Q: How does a nanobody grip a surface where acidic side chains lie right beside greasy ones? That is the problem posed by this site on a bacterial acyl carrier protein.

Target: MNDQMSLSNEIQTKVNDLFIKGFEIPSEKLTPTASLYEDLGLDSLDAVDMLVHLEETFKIKVDGERLMEVRTLQNVYDLVAEVARNAGSETVAQHAPALTANV

Starting nanobody: QVQLVESGGGSVQAGGSLRLSCAASGVTSGIRRMGWFRQAPGKQREFVAAIIRIGGYTYYADSVKGRFTITRDNAKNTMYLQMDSLKPEDTAVYYCNAKRRDSSGNPLSYWGQGTQVTVSS

Modelled complex:
């Protein structure tokens, strides 16, 4: 069972696809330490647009205040993973916490 | 290079409407986002509205939501701002903005010359 590793890889793949296809950023610029603003050239409106697309892609809800804390591409991966983990825990109707938390 | 030309500005009484246009020319392939900013005398330039090429997503400043509508004609590389229920505080020079990236992925930003909108009470 490698669900957390698969989720992490899926998150990175989908986020990178968003940056490549939606923001037209070359894949070679997409390093975990890349600054969203300084290295990847996003502005504040791009950050809002990014959040909208992340929420749609991952079926999550992200507090806009959290967006202010995201600076690097790795921070985006971590934010999505954190929120998706919490949303999966909260939205599972059959008490699946025992399936994901203890197994 | 991209050139942006605004038109449609003018004077109108409060409650009236205006429609701004911004035509893009030159190397317009890859324009990802177009938008409007405005600057009133003595104030900083502020965001008004934007439209994203892929998906057609639109964004508005809170002060204009419900009154302004941004649209884009991708075939003509032209963006429109329908401004309804205009207020004196909407008085400003309105600037068209376009964003693209060069072949190396560097962001490029282009601005029009601005068009005056004056709303009298």
């Amino acid at each position: 069972m490698n669900d957390q590793m698969s989720l992490s890889n899926e998150i990175q793949t989908k986020v990178n696809d968003l940056f490549i296809k939606g923001f037209e950023i070359p894949s070679e610029k997409l390093t975990p330490t890349a600054s969203l603003y300084e290295d990847l050239g996003l502005d504040s409106l791009d950050a809002v647009d990014m959040l909208v697309h992340l929420e749609e892609t991952f079926k999550i809800k992200v507090d806009g205040e959290r967006l202010m804390e995201v600076r690097t591409l790795q921070n985006v991966y971590d934010l999505v993973a954190e929120v998706a983990r919490n949303a999966g825990s909260e939205t599972v109707a059959q008490h699946a916490p025992a399936l994901t938390a203890n197994v | 290079q991209v050139q942006l030309v605004e038109s449609g500005g003018g004077s109108v009484q409060a409650g009236g409407s205006l429609r701004l246009s911004c035509a893009a020319s030159g190397v317009t392939s890859g324009i990802r986002r177009m938008g409007w900013f405005r600057q009133a005398p003595g104030k900083q330039r502020e965001f008004v509205a934007a439209i994203i090429r892929i998906g057609g997503y639109t964004y508005y400043a809170d002060s204009v939501k419900g009154r302004f509508t941004i649209t884009r004609d991708n075939a003509k590389n032209t963006m429109y701002l329908q401004m309804d229920s205009l207020k004196p505080e909407d008085t400003a020079v309105y600037y068209c903005n376009a964003k693209r990236r060069d072949s190396s992925g560097n962001p490029l930003s282009y601005w029009g010359q601005g068009t005056q909108v004056t709303v009298s009470s």

A: Burying a carboxylate costs it water, so a binder generally has to supply polar partners while covering the nonpolar surface. All structures and outcomes here are computed, and binding was never measured. Numbering runs sequentially along each chain, without an antibody scheme. Each round alters the template, meaning the best nanobody so far.

Q: What does R53L do, in CDR2?

A: It is predicted to bind far worse. The binder's Arg53 forms a salt bridge with target Glu24, and with leucine no reliable complex emerges. This template may depend on that charge pair, or branched leucine may fit poorly.

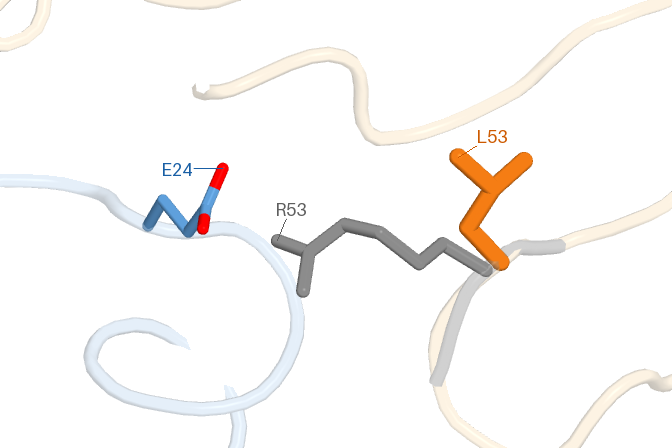
R53L near target Glu24, with the old side chain gray, the new one orange and target residues blue. Only one of the repeated predictions is pictured each time, with dashes for its possible hydrogen bonds; a bond that most other predictions lack is treated as absent in the text.

Q: And R32S+Y59H, in CDR1 and CDR2?

A: Predicted binding is much weaker, and the binder's placement becomes uncertain. Its Arg32 touches target Gly22 and Phe23 and pairs with Asp46 and Asp49. Its Tyr59 covers target Leu45, Val48 and Val52 and hydrogen-bonds to Asp49. Both replacements are smaller, but either could be responsible.

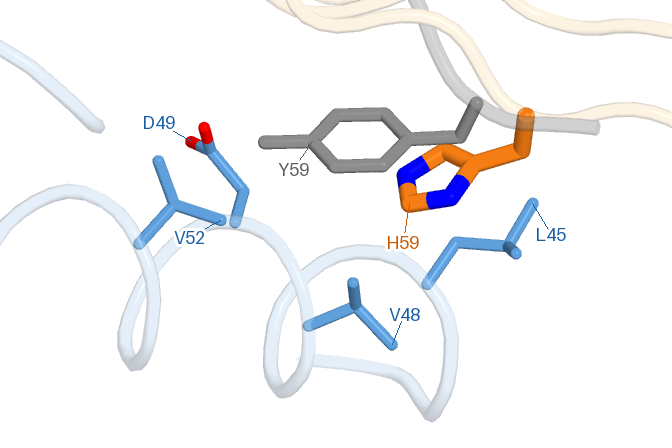
Y59H with target Leu45, Val48, Asp49 and Val52.

Q: What about Y59R alone?

A: It is predicted to bind worse. Arginine makes a salt bridge with target Asp49 and still touches Val48, but gives up Leu45 and Val52, while binder Arg32 loses its own bridge to Asp49. A ring with a hydroxyl seems to serve this mixed patch better than a charge. The starting design remains the template.

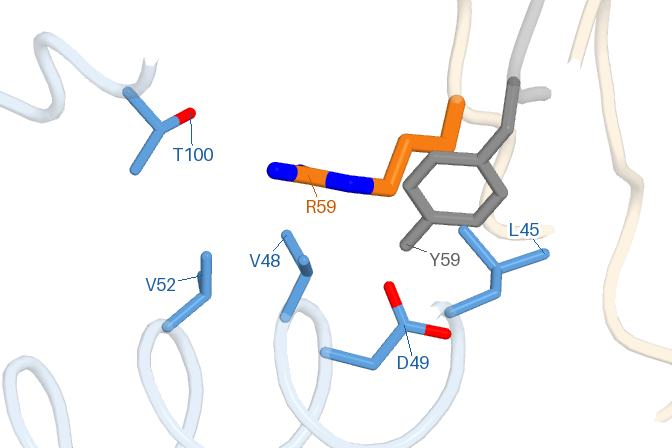
Y59R with target Leu45, Val48, Asp49 and Val52.

Q: How does R32Y+L108Y fare?

A: The pair is predicted to be advantageous and becomes the template. Binder Tyr32 trades arginine's salt bridges for a hydrogen bond to target Asp46 and lies against Phe23 and Glu24. Position 108, in CDR3, has no lasting target contact before or after. That suggests Tyr32 as the cause, but neither substitution is tested alone.

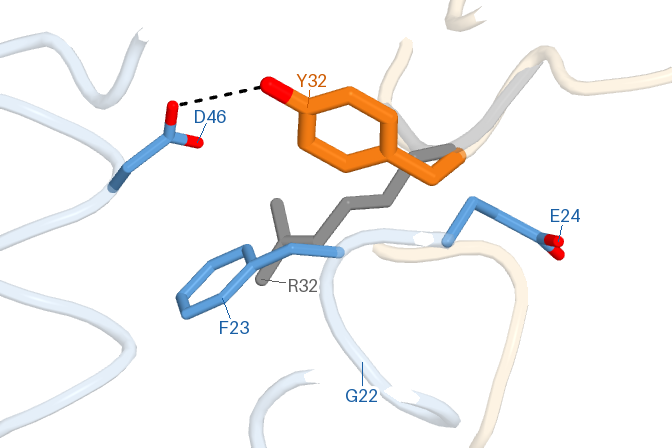
R32Y with target Gly22, Phe23, Glu24 and Asp46.

Q: What happens with R33S, in CDR1?

A: This is predicted to be severely damaging. Binder Arg33 bridges target Asp43 and Asp46 and rests against Leu45; with serine, no dependable binding mode is found. Serine has neither the reach nor the charge, which probably leaves those acids poorly partnered.

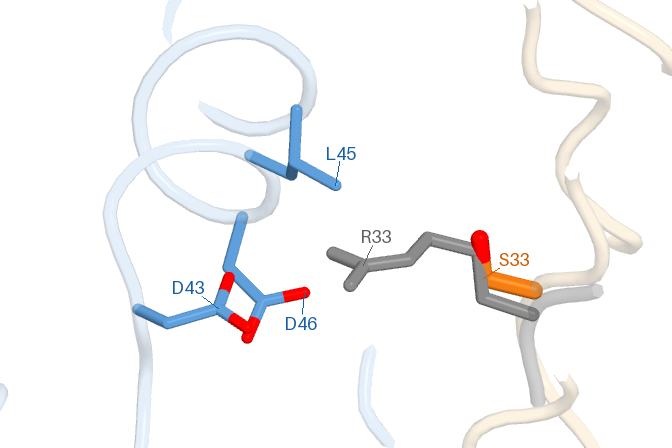
R33S with target Asp43, Leu45 and Asp46.

Q: And Y32F+P107E?

A: The variant is predicted to bind far more weakly, with no trustworthy arrangement of the complex. Phenylalanine lacks the hydroxyl that bonds to target Asp46. In CDR3, Pro107 only grazes target Gly41, but glutamate frees the loop's backbone and adds negative charge near an acidic surface. These effects cannot be separated, so the pair is dropped.

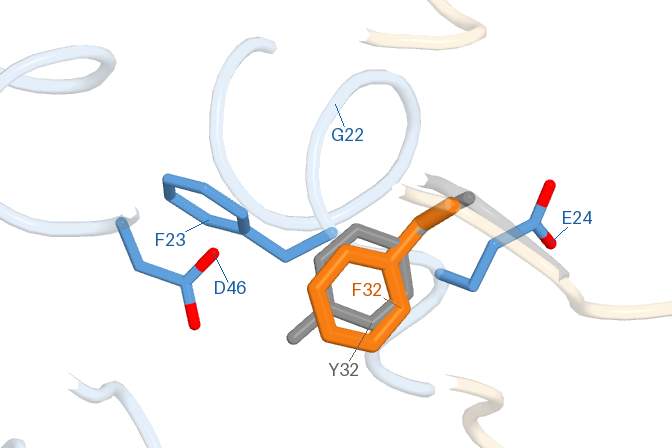
Y32F with target Gly22, Phe23, Glu24 and Asp46.

Q: What does S109N do, in CDR3?

A: It is predicted to be neutral and is not kept. Neither side chain holds a steady contact with the target. Binder Lys99 gains bonds to target Asp46 and the Gly41 backbone, without evident benefit.

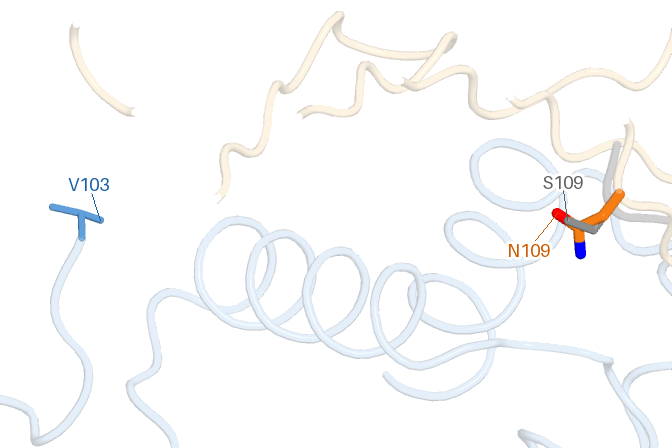
S109N with target Val103.

Q: What about I52F, in CDR2?

A: It is predicted to bind more tightly and joins the template. Isoleucine touches only target Asp49, whereas the ring also reaches Phe23, Leu45 and Asp46, plausibly filling space between the hydrophobic residues. Binder Ile54 also gains contact with target Gly22 and a backbone hydrogen bond to His53, although binder Tyr57 loses its bond to Glu56.

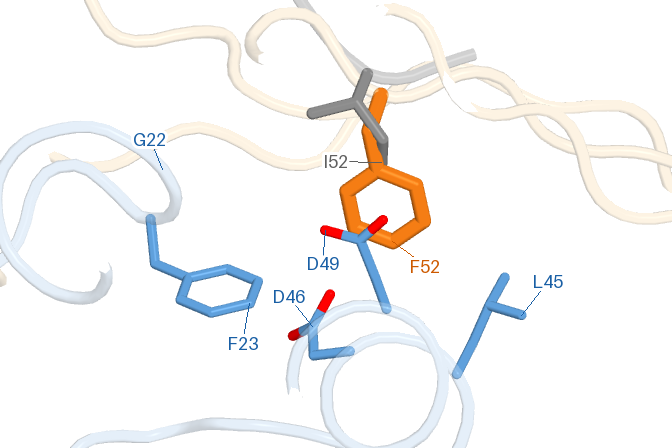
I52F with target Gly22, Phe23, Leu45, Asp46 and Asp49.

Q: And F52L+R101Q, in CDR2 and CDR3?

A: Predicted binding is far weaker, so both are discarded. Leu52 touches target Asp49 and His53 but loses Phe23, Leu45 and Asp46. Binder Arg101 hydrogen-bonds to the target backbone at Phe23, Leu40 and Gly41, and glutamine keeps only the Leu40 bond. Binder Tyr59 also loses its bond to Asp49. Either substitution could drive the decline.

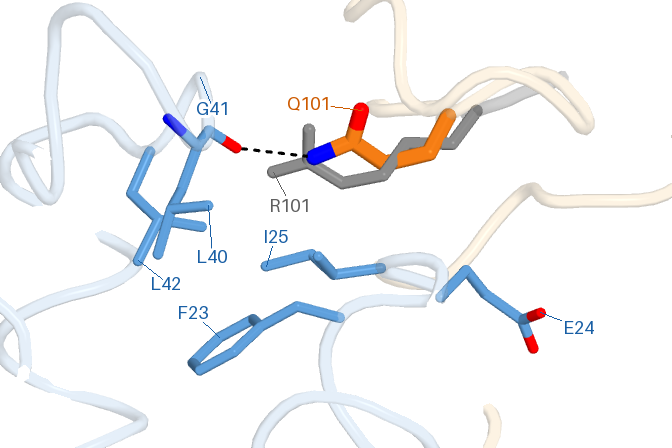
R101Q with target Phe23, Glu24, Ile25, Leu40 and Gly41.

Q: How does R53M fare?

A: It is predicted to be tolerated, with no gain, so Arg53 stays. Methionine gives up the salt bridge to target Glu24 and a hydrogen bond to the Lys21 backbone, and makes no persistent contact. The charge is therefore dispensable here. The contrast with leucine may reflect methionine's flexibility or the additional aromatic contacts in this template.

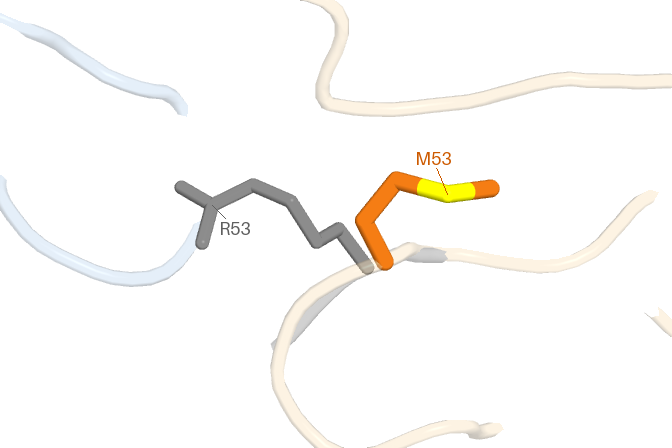
R53M, with no target residue close enough to draw.

Q: What does I54Y do, next door?

A: Predicted binding is stronger, and Tyr54 enters the template. It keeps isoleucine's contact with target Gly22 and the backbone hydrogen bond to His53, while spreading over Leu18, Lys21 and His53. Glycine leaves a helix surface open, which may give the broad ring room to settle.

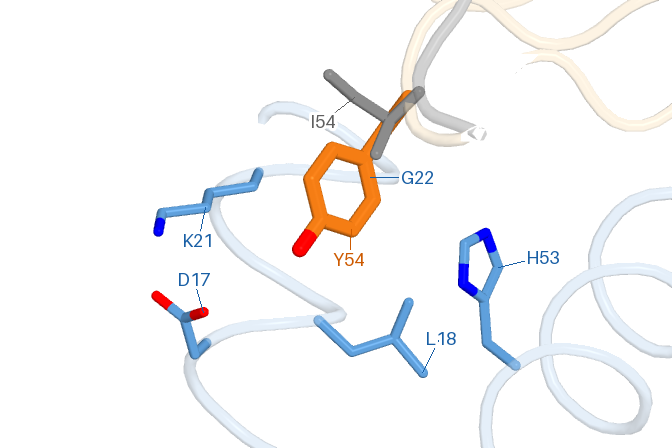
I54Y with target Asp17, Leu18, Lys21, Gly22 and His53.

Q: And Y32I?

A: Predicted binding is essentially unchanged, and Tyr32 stays. Isoleucine loses the hydrogen bond to target Asp46 but keeps contact with Phe23 and touches Glu24. Binder Lys99 and Asn106 gain hydrogen bonds to target Gly41 and Lys29. The hydroxyl thus seems optional in this template, which cautions against blaming Y32F for the earlier paired result.

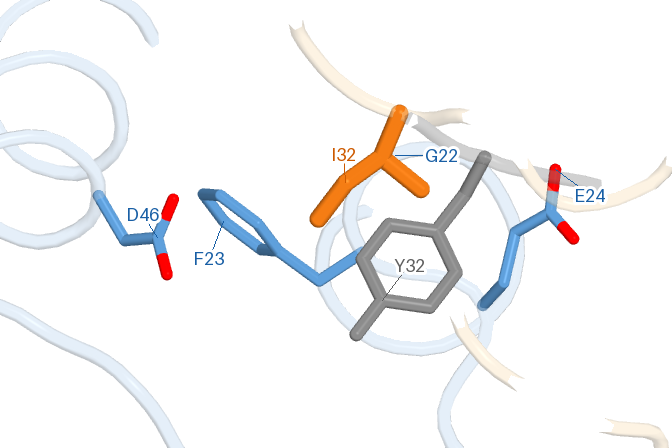
Y32I with target Gly22, Phe23, Glu24 and Asp46.

Q: What about S104G, in CDR3?

A: It is predicted to be neutral. Binder Ser104 merely brushes target Pro26 and Lys29. Glycine's backbone forms a hydrogen bond to Lys29, apparently worth little at this edge, and the template stands.

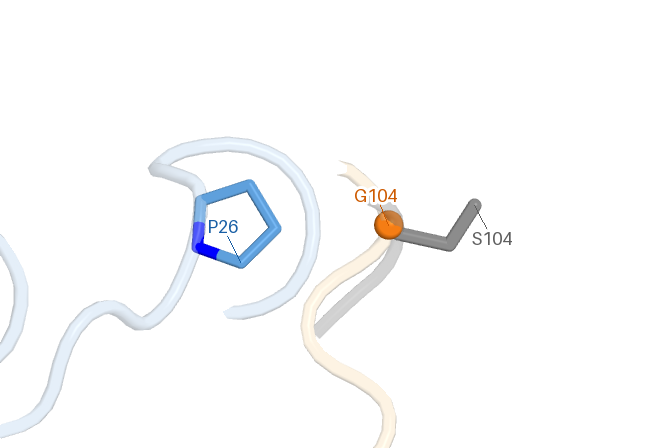
S104G with target Pro26.

Q: What happens with S109D?

A: The variant is predicted to bind about as well and is not adopted. Like serine and asparagine, aspartate makes no sustained target contact, so its charge is probably too remote to matter.

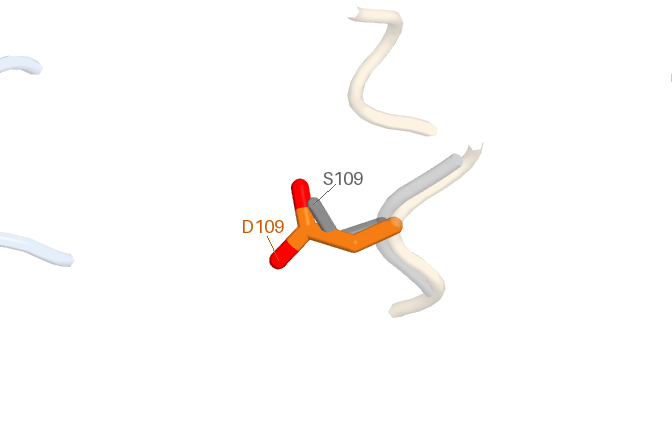
S109D, with no target residue close enough to draw.

Q: And S104W?

A: It is predicted to be tolerated, without improving on the template. Tryptophan, like serine, only skims target Pro26 and Lys29. With both glycine and tryptophan accepted, this position seems to have no pocket to fill.

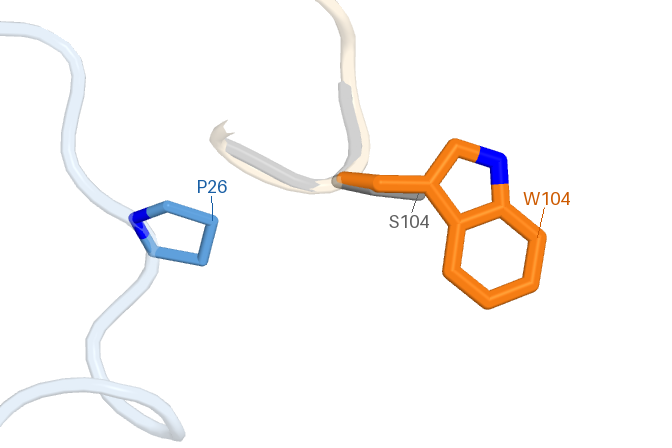
S104W with target Pro26.

Q: What does K99R do, in CDR3?

A: Predicted binding stays about the same, so Lys99 remains. Arginine keeps the salt bridge to target Asp43 and adds bonds to Asp46 and the Gly41 backbone. The extra contacts bring no clear gain, perhaps because binder Arg33 already partners both acids.

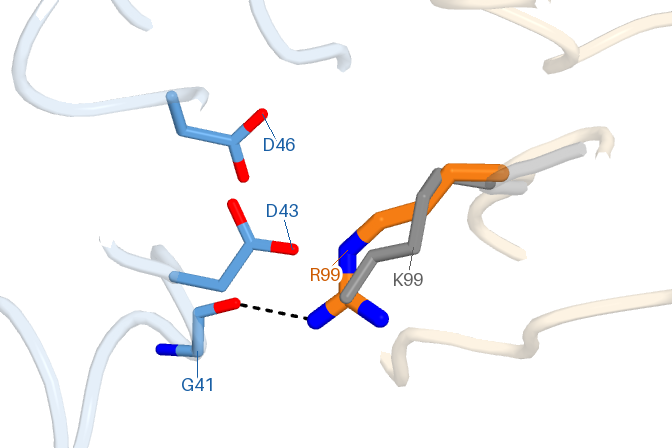
K99R with target Gly41, Asp43 and Asp46.

Q: Which design comes out best?

A: The one carrying R32Y+I52F+I54Y+L108Y. It is predicted to bind far better than the start, with a confidently modelled interface.

Final nanobody: QVQLVESGGGSVQAGGSLRLSCAASGVTSGIYRMGWFRQAPGKQREFVAAIFRYGGYTYYADSVKGRFTITRDNAKNTMYLQMDSLKPEDTAVYYCNAKRRDSSGNPYSYWGQGTQVTVSS

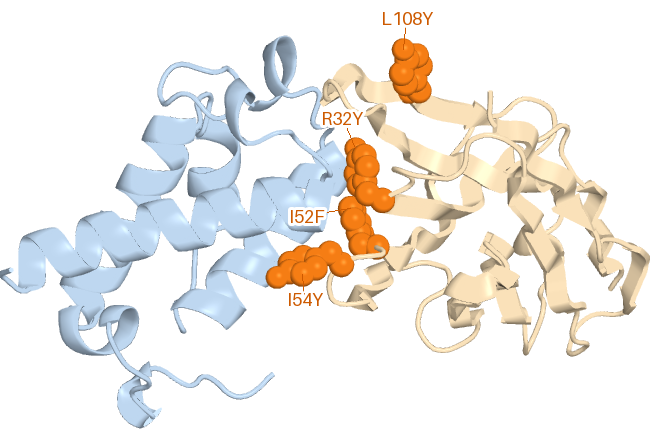
The final complex, with the target pale blue, the binder pale orange and side chains that differ from the start as orange spheres.

Q: What does this target want from a binder?

A: The predictions favor aromatic CDR2 side chains along its helices. Binder Phe52 reaches target Phe23 and Leu45, Tyr54 covers Leu18 and Gly22, and Tyr59 combines contact at Val48 and Val52 with a hydrogen bond to Asp49. Binder Tyr57 and framework Phe47 extend that cover, though neither is varied. At binder position 32, tyrosine or isoleucine can sit against target Phe23.

They also favor well-placed positive charge: binder Arg33 facing target Asp43 and Asp46, supported by lysine or arginine at 99. Binder Arg101 holds the target's loop backbone, though its contribution is never isolated. Binder positions 104 and 109 offer little, and 53 accepts methionine in a later template.

The substitutions to avoid are serine at binder position 33, arginine at 59 and, at least in the starting design, leucine at 53, along with the combinations R32S+Y59H, Y32F+P107E and F52L+R101Q. Broader ring contact around the existing charge pairs is predicted to help more than extra polar bonds.